Biochemist: Which surface of the target does the binder cover?

Structural biologist: A mostly helical patch on an Rha family transcriptional regulator from Alcaligenaceae, with an acidic stretch beside aromatic and basic residues. Every structure and binding outcome here is computed, not measured.

Biochemist: The target sequence is: MHDSKLIDALGGTVEVAELCELTTGAVSQWRINGIPKGWKRFFRSHRPDVYQAWEGSMLPSQTMGPPAAGRNHA

The starting antibody Fv is: VH: QVQLKESGPGLVQPSQTLSLTCTVSGFSLTKHSVNWVRQATGRGLEWMGGVMRKGVEVYNSALKSRLTITRDTSKSQVFLKMHSLQSEDTATYYCARLPPRGQDRKGGNYAWGQGTTVTVSS VL: DIQMTQSPASLSASLGETVTIECRASEDIDDDLAWYQQKPGKSPQLLIYNANTLDTGVPSRFSGSGSGTQYSLKINSLQSEDVASYFCQHYFALPYTFGGGTKLELK

Predicted starting complex, target first:
Amino acid sequence: MHDSKLIDALGGTVEVAELCELTTGAVSQWRINGIPKGWKRFFRSHRPDVYQAWEGSMLPSQTMGPPAAGRNHA
Amino acid sequence: QVQLKESGPGLVQPSQTLSLTCTVSGFSLTKHSVNWVRQATGRGLEWMGGVMRKGVEVYNSALKSRLTITRDTSKSQVFLKMHSLQSEDTATYYCARLPPRGQDRKGGNYAWGQGTTVTVSS
Amino acid sequence: DIQMTQSPASLSASLGETVTIECRASEDIDDDLAWYQQKPGKSPQLLIYNANTLDTGVPSRFSGSGSGTQYSLKINSLQSEDVASYFCQHYFALPYTFGGGTKLELK
């Protein structure tokens, strides 16, 4: 899911589990059920570069993103 | 058995820097977070910040501009330094292992130190 | 910041009574809630975490309940050693915040 990509961007299940002081099983469940809102707030504060990049990649499919908007092939 | 013990000066003057030490035993700082919480007489408990097992420091934004939390894992010590003390900083200061965020319930030896009273007076 | 509101601020009860202390969070905290007991002159001690899980060694007359924004601590068959202040705390997001406390006294 979308949250699974954030876990990958943060370094994967094992790395996130170490950071959050949780089991890898708990973080693996986040890939299915979503990352809890409180932990998303922490990641946004702790790794803002990673979070912002992930958040930007989740915008609705927009073929007209900044470079693509100038590319109407018109 | 998990134990935490705070130490530091009992009396400080306004504008001075507070330095406190939390000495822990029965667990490793590389495995568990330690947090600082203070309690003023007649007021509630205030979480100040902490250090996570990977060394990540977290702070209450209200205090972050004058607060530094560090640790020495080889000595089993966590340190608190707070600059520009004022009378409203008079409180009992605790270090503690608090419940972790999320669903992981392993290692449930949560504990508070006995606290150290700090009075800020002119 | 998530605000924690406790009620009542003080409570008088007789031995053997059942008492209930309430805690309201300003937003859903997903059961990331702890209850602490603080006896006079002592540091806080954990009673309950994850809203309803008793910490090791806590007497079964203590119980926690609730979900979302509303949580309760119940003490069945009040004992004299239960005279203390009680605090709730969330750990859903930083900063962690505490309720204002409930002072429990014997009648």

Numbering is sequential along each chain, and residues without VH or VL belong to the target. The first trial is VH G102Y + VH D104S + VL A93R, at positions with no steady target contact. Does it improve recognition?

Structural biologist: No, predicted recognition worsens greatly. No reliable pose emerges, so the cause is unclear, and the starting design remains the baseline.

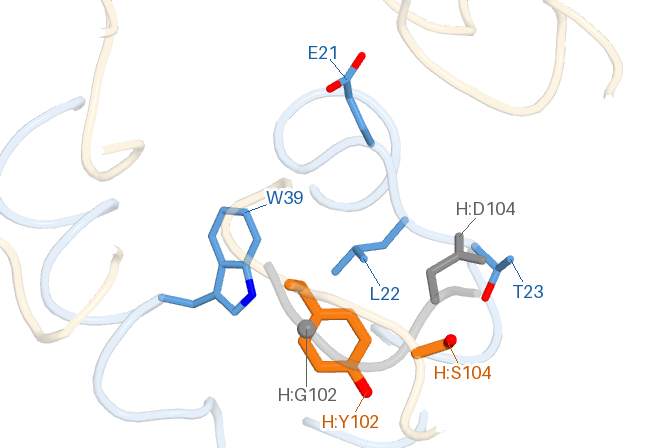
VH G102Y + VH D104S near E21, L22, T23 and W39, with old side chains gray, new ones orange and target residues blue. Each close-up shows one of several predicted models, with close polar atoms joined by dashes; the text goes by what most predictions agree on, which may be fewer bonds.

Biochemist: VH S33 hydrogen-bonds to E21, VH R101 rests on W39, and VH K106 has no stable contact. Can you tell me whether VH S33H + VH R101P + VH K106R improves or worsens binding?

Structural biologist: It worsens predicted binding, and the pose is uncertain. Two contacting side chains are replaced together, so neither can be singled out.

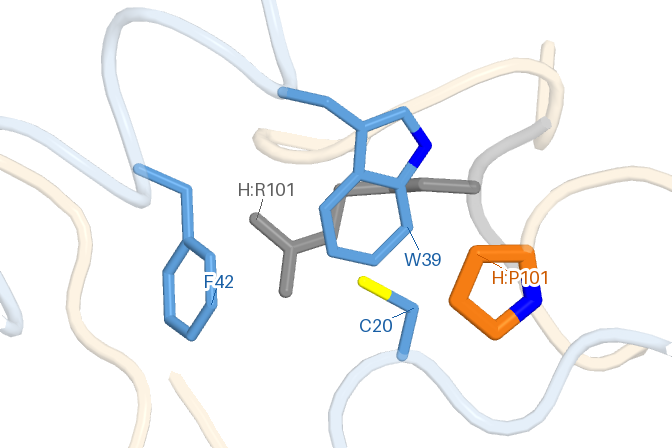
VH R101P with C20, W39 and F42.

Biochemist: VH G108 makes no lasting contact. How would VH G108E change engagement?

Structural biologist: It leaves modelled engagement about the same. The glutamate finds no partner either, and the baseline stays.

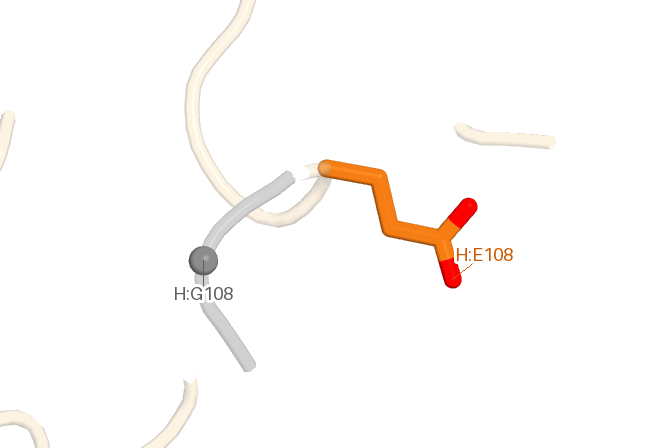
VH G108E, with the old binder overlaid on the new pose and no target residue close enough to draw.

Biochemist: VH R53 forms a salt bridge with E18 and contacts E21, VH K54 grazes E18, and VH V58 lies against F42. Does VH R53S + VH K54L + VH V58I improve recognition?

Structural biologist: Yes, predicted recognition improves greatly, making this the baseline. In a shifted pose, VH S53 hydrogen-bonds to the E18 backbone and still holds E21, VH L54 covers E18 and L19, and VH I58 only brushes F42. VH R101 gains G38 and a backbone hydrogen bond to W39. Shorter, uncharged side chains may let CDR-H2 sit more snugly.

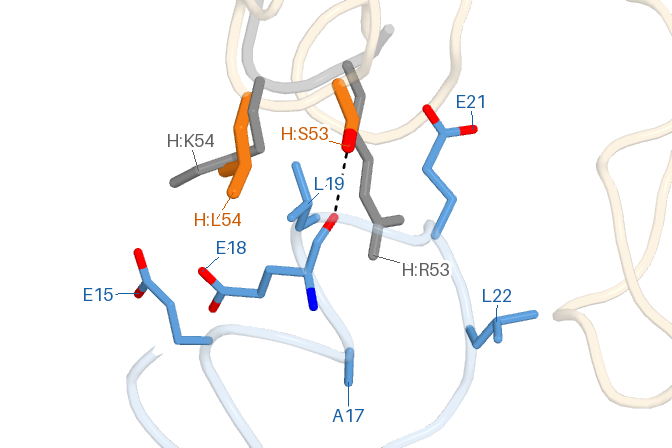
VH R53S + VH K54L with E18, L19 and E21.

Biochemist: VH V56 touches H46, VH I58 brushes F42, and VL F92 lies across K37, G38 and R41. Is VH V56Y + VH I58Y + VL F92Y better or worse for binding?

Structural biologist: Much worse, by prediction. VH Y56 adds L19 and VL Y92 hydrogen-bonds to the G38 backbone, but VH Y58 contacts nothing steadily. VL D28 loses a salt bridge to K37, and VL A93 leaves R41. The tyrosines may be too bulky together.

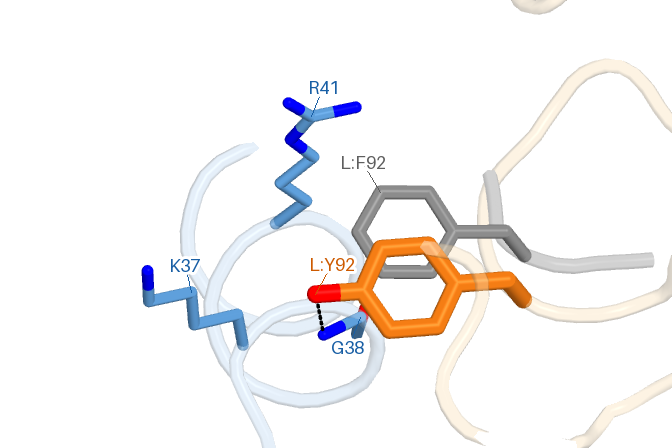
VL F92Y with K37, G38 and R41.

Biochemist: Besides VH I58 at F42, VH R101 holds G38 and W39, and VH D104 skims L22, T23 and A26. How would VH I58L + VH R101Y + VH D104V affect engagement?

Structural biologist: It sharply weakens expected engagement, leaving no dependable pose. Losing the arginine's contacts is one plausible cause.

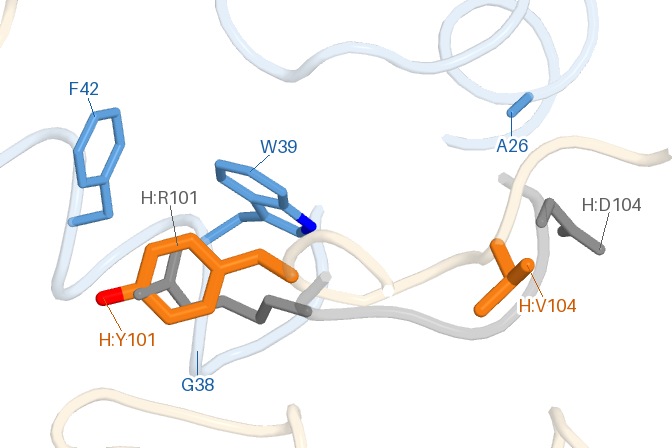
VH R101Y + VH D104V with A26, G38, W39 and F42.

Biochemist: VH S53 bonds to the E18 backbone and to E21. Does the reversion VH S53R improve recognition?

Structural biologist: No, predicted recognition falls steeply. The arginine forms a salt bridge with E21, but the pose moves, the E18 bond disappears, and VH R101 loses G38 and its bond to W39. Small size seems to matter more here than complementary charge.

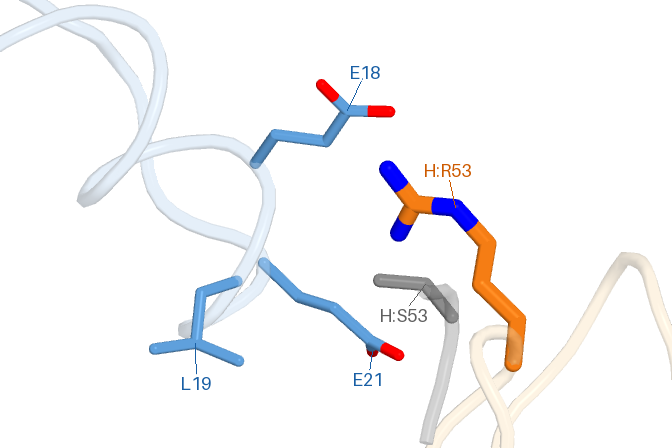
VH S53R with E18, L19 and E21.

Biochemist: VL F92 sits on K37, G38 and R41. Can you tell me whether VL F92W helps or hurts binding?

Structural biologist: It hurts predicted binding badly. The tryptophan contacts P36 and W39 instead, while VH S53 and VH R101 lose their bonds to E18 and W39. The larger ring probably displaces the whole binder.

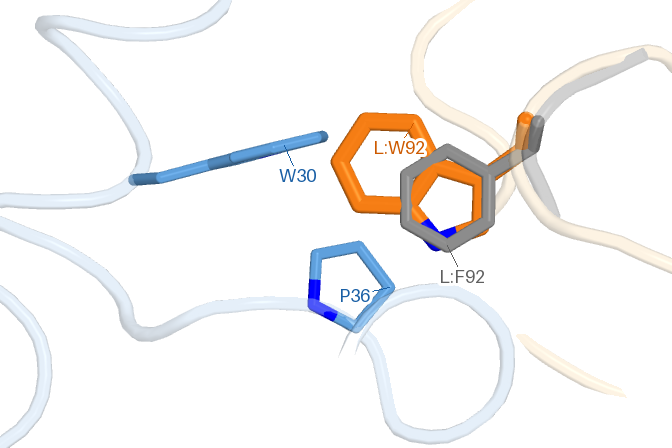
VL F92W with W30 and P36, the old binder overlaid on the new pose.

Biochemist: VL A93 rests against R41. How would VL A93D change engagement?

Structural biologist: It strengthens modelled engagement and joins the baseline. Aspartate keeps that contact and adds a salt bridge to R41, the likely source of the gain.

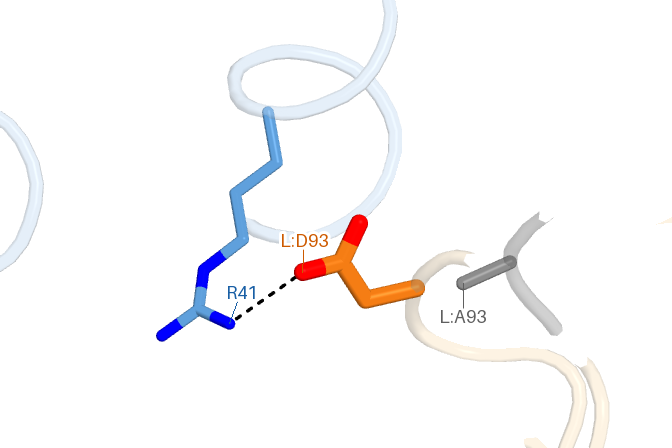
VL A93D with R41.

Biochemist: VH M52 lies against W39 and F42. Does VH M52L improve recognition?

Structural biologist: No, predicted recognition worsens. Leucine keeps F42 but not W39, and VH S53 loses a hydrogen bond to E21. Methionine's longer, flexible chain probably spans the aromatics better.

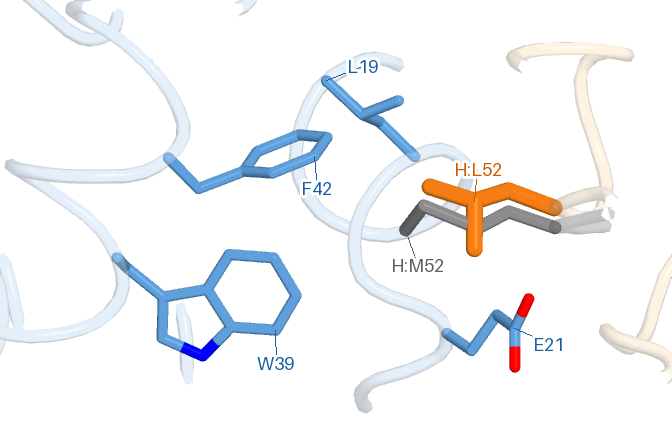
VH M52L with L19, E21, W39 and F42.

Biochemist: VL D28 grazes K37, VL F92 covers K37, G38 and R41, and VL D93 pairs with R41. Does VL D28K + VL F92Y + VL D93N improve or worsen binding?

Structural biologist: It worsens predicted binding. VL K28 has no steady partner, VL Y92 moves to P36, and VL N93 bonds to the G38 and W39 backbone, without the salt bridge. Removing negative charge near K37 and R41 may contribute, though the changes come together.

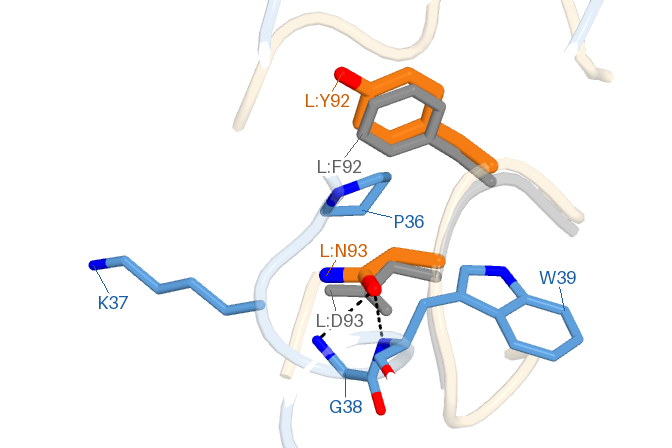
VL D93N + VL F92Y with P36, K37, G38 and W39, the old binder overlaid on the new pose.

Biochemist: VH R101 contacts G38 and W39, with a backbone hydrogen bond to the latter. What would VH R101A do to engagement?

Structural biologist: It greatly weakens computed engagement. Alanine holds nothing, the pose shifts, and VH S53 loses the E18 backbone. The arginine appears to anchor CDR-H3 in this baseline.

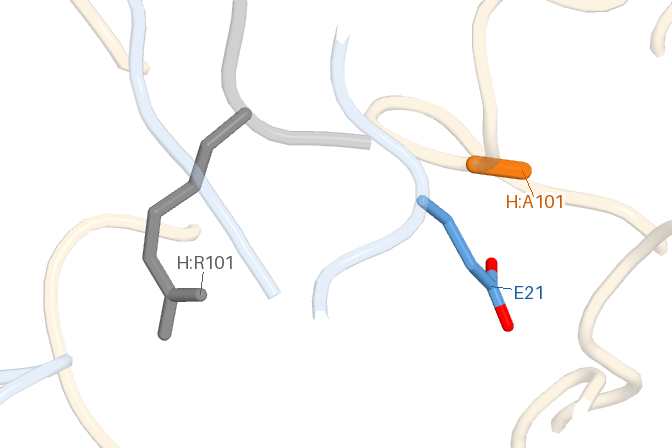
VH R101A with E21, the old binder overlaid on the new pose.

Biochemist: VH V56 touches H46. Does VH V56I improve recognition?

Structural biologist: No, predicted recognition is essentially unaffected, so the baseline stands. Isoleucine adds F42, but VH S53 loses a hydrogen bond to E21, perhaps cancelling the gain.

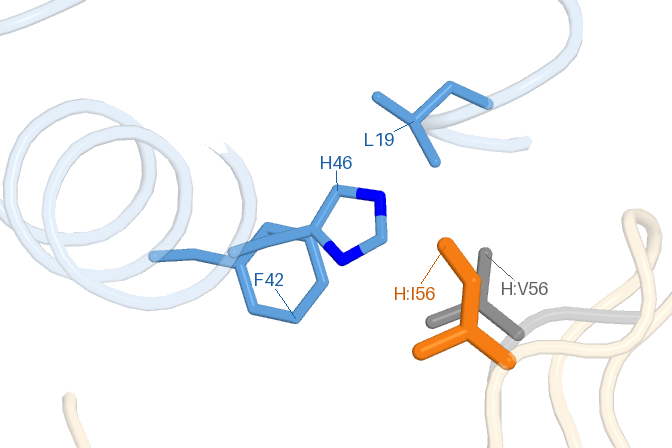
VH V56I with L19, F42 and H46.

Biochemist: With VH V56 on H46 and VH R101 on G38 and W39, VH P100 only brushes C20. Can you tell me whether VH V56I + VH P100R + VH R101A improves or worsens binding?

Structural biologist: It improves predicted binding, and all three are carried forward. In a shifted pose, VH R100 hydrogen-bonds to the C20 and E21 backbone, VH I56 contacts L19, F42 and H46, and VH A101 skims L22, T23 and A26. Since the other changes are neutral or harmful alone, the new arginine probably supplies a replacement anchor, though it is never tried by itself.

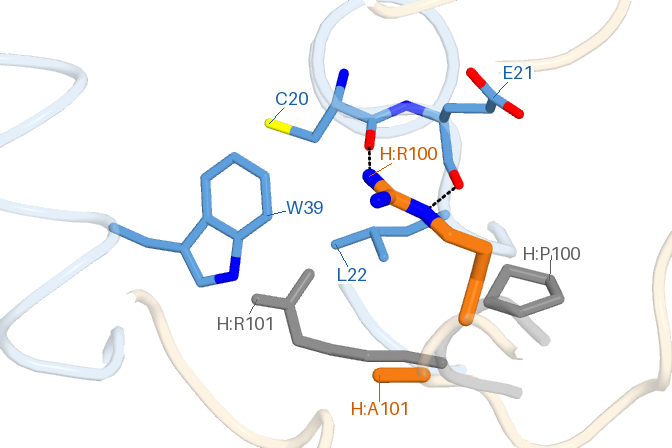
VH R101A + VH P100R with C20, E21, L22 and W39, the old binder overlaid on the new pose.

Biochemist: VH L54 now rests on E18, VH D104 grazes T23, and VL L94 covers G38 and W39. How would VH L54N + VH D104N + VL L94Y change engagement?

Structural biologist: It weakens predicted engagement severely. VH N54 merely skims L19 and E21, VH N104 has no stable contact, and VL Y94 moves to F42. The lost leucine packing may outweigh a new salt bridge from VH R100 to E21.

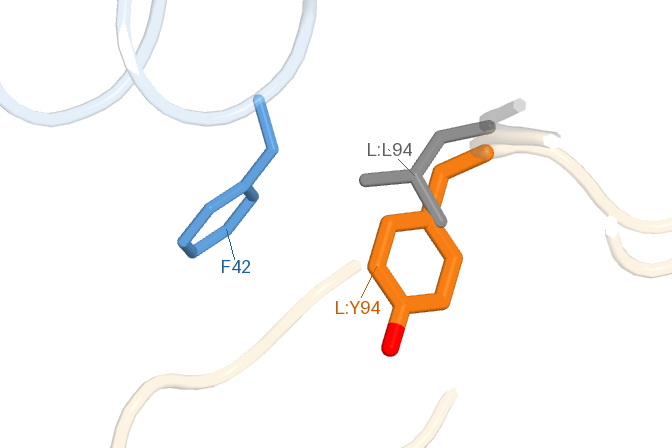
VL L94Y with F42, the old binder overlaid on the new pose.

Biochemist: VL D93 now touches P36 and hydrogen-bonds to the backbone of K37, G38 and W39. Does VL D93A improve recognition?

Structural biologist: No, modelled recognition drops sharply. Alanine hardly reaches G38 and R41, and the pose moves. The carboxylate probably caps the exposed backbone amides where this helix begins, which a methyl group cannot do.

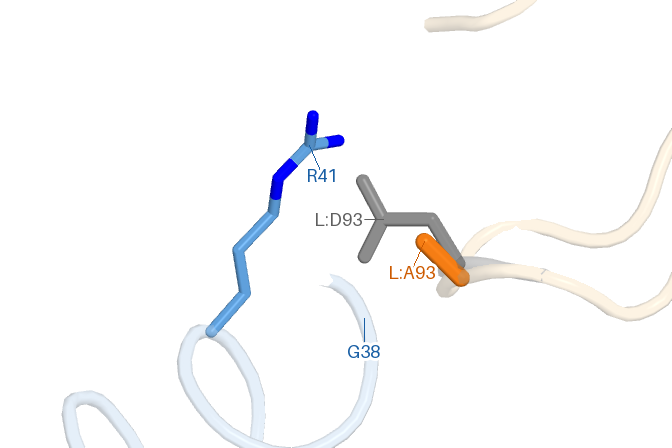
VL D93A with G38 and R41, the old binder overlaid on the new pose.

Biochemist: VH K31 brushes E21, VH I56 contacts L19, F42 and H46, and VL L94 covers G38 and W39. Does VH K31Q + VH I56L + VL L94E improve or worsen binding?

Structural biologist: Neither; the prediction looks neutral, and the baseline stays. VH Q31 still brushes E21, VH L56 keeps F42 and H46, and VL E94 hydrogen-bonds to H46. The pose shifts and VH R100 loses its C20 bond, so gains and losses may balance.

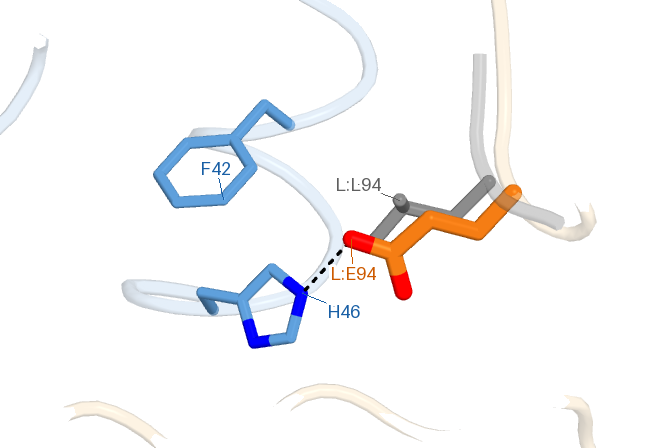
VL L94E with F42 and H46, the old binder overlaid on the new pose.

Biochemist: VH L54 lies on E18. How would VH L54F change engagement?

Structural biologist: It greatly weakens expected engagement. Phenylalanine still touches E18, and VH S53 and VH R100 even gain interactions with E21, so the contacts don't explain the loss.

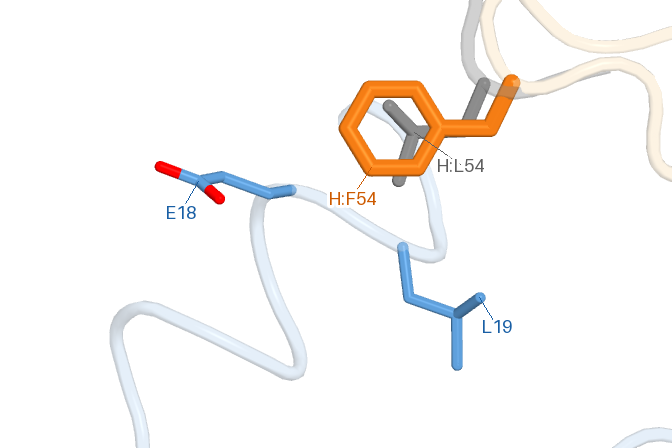
VH L54F with E18 and L19.

Biochemist: Which design comes out best overall?

Structural biologist: The one carrying VH R53S + VH K54L + VH V56I + VH V58I + VH P100R + VH R101A + VL A93D. It has a confidently modelled interface and is predicted to bind far better than the start.

Its sequence is: VH: QVQLKESGPGLVQPSQTLSLTCTVSGFSLTKHSVNWVRQATGRGLEWMGGVMSLGIEIYNSALKSRLTITRDTSKSQVFLKMHSLQSEDTATYYCARLPRAGQDRKGGNYAWGQGTTVTVSS VL: DIQMTQSPASLSASLGETVTIECRASEDIDDDLAWYQQKPGKSPQLLIYNANTLDTGVPSRFSGSGSGTQYSLKINSLQSEDVASYFCQHYFDLPYTFGGGTKLELK

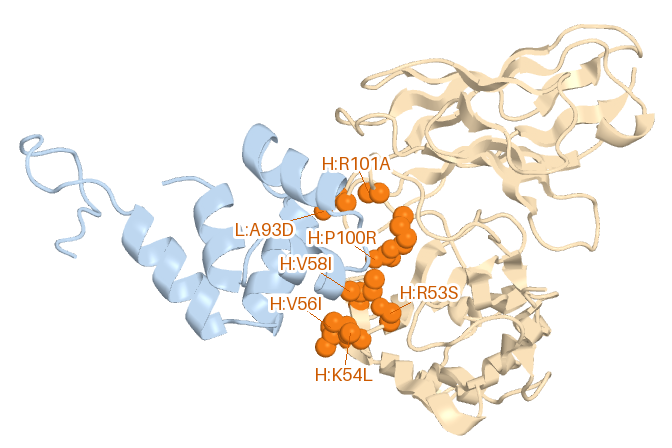
The whole final complex, with the target pale blue, the binder pale orange and side chains that differ from the start as orange spheres.

Biochemist: So what does this target want from a binder?

Structural biologist: The predictions favor polar anchors on its backbone, with moderately sized hydrophobic side chains between them. Along E18 to E21, that means serine at VH 53, leucine at VH 54 and arginine at VH 100, with VH S33 bonding to E21. The patch of L19, F42 and H46 suits methionine at VH 52 and aliphatic residues at VH 56 and VH 58. At P36 to W39, aspartate at VL 93 is strongly favored, flanked by VL F92 and the seemingly more tolerant VL 94.

They disfavor larger rings at VH 54 and VL 92, leucine at VH 52, and removing the contacting CDR-H3 arginine without a replacement. They also disfavor arginine at VH 53, where even a salt bridge does not appear to make up for a disturbed fit.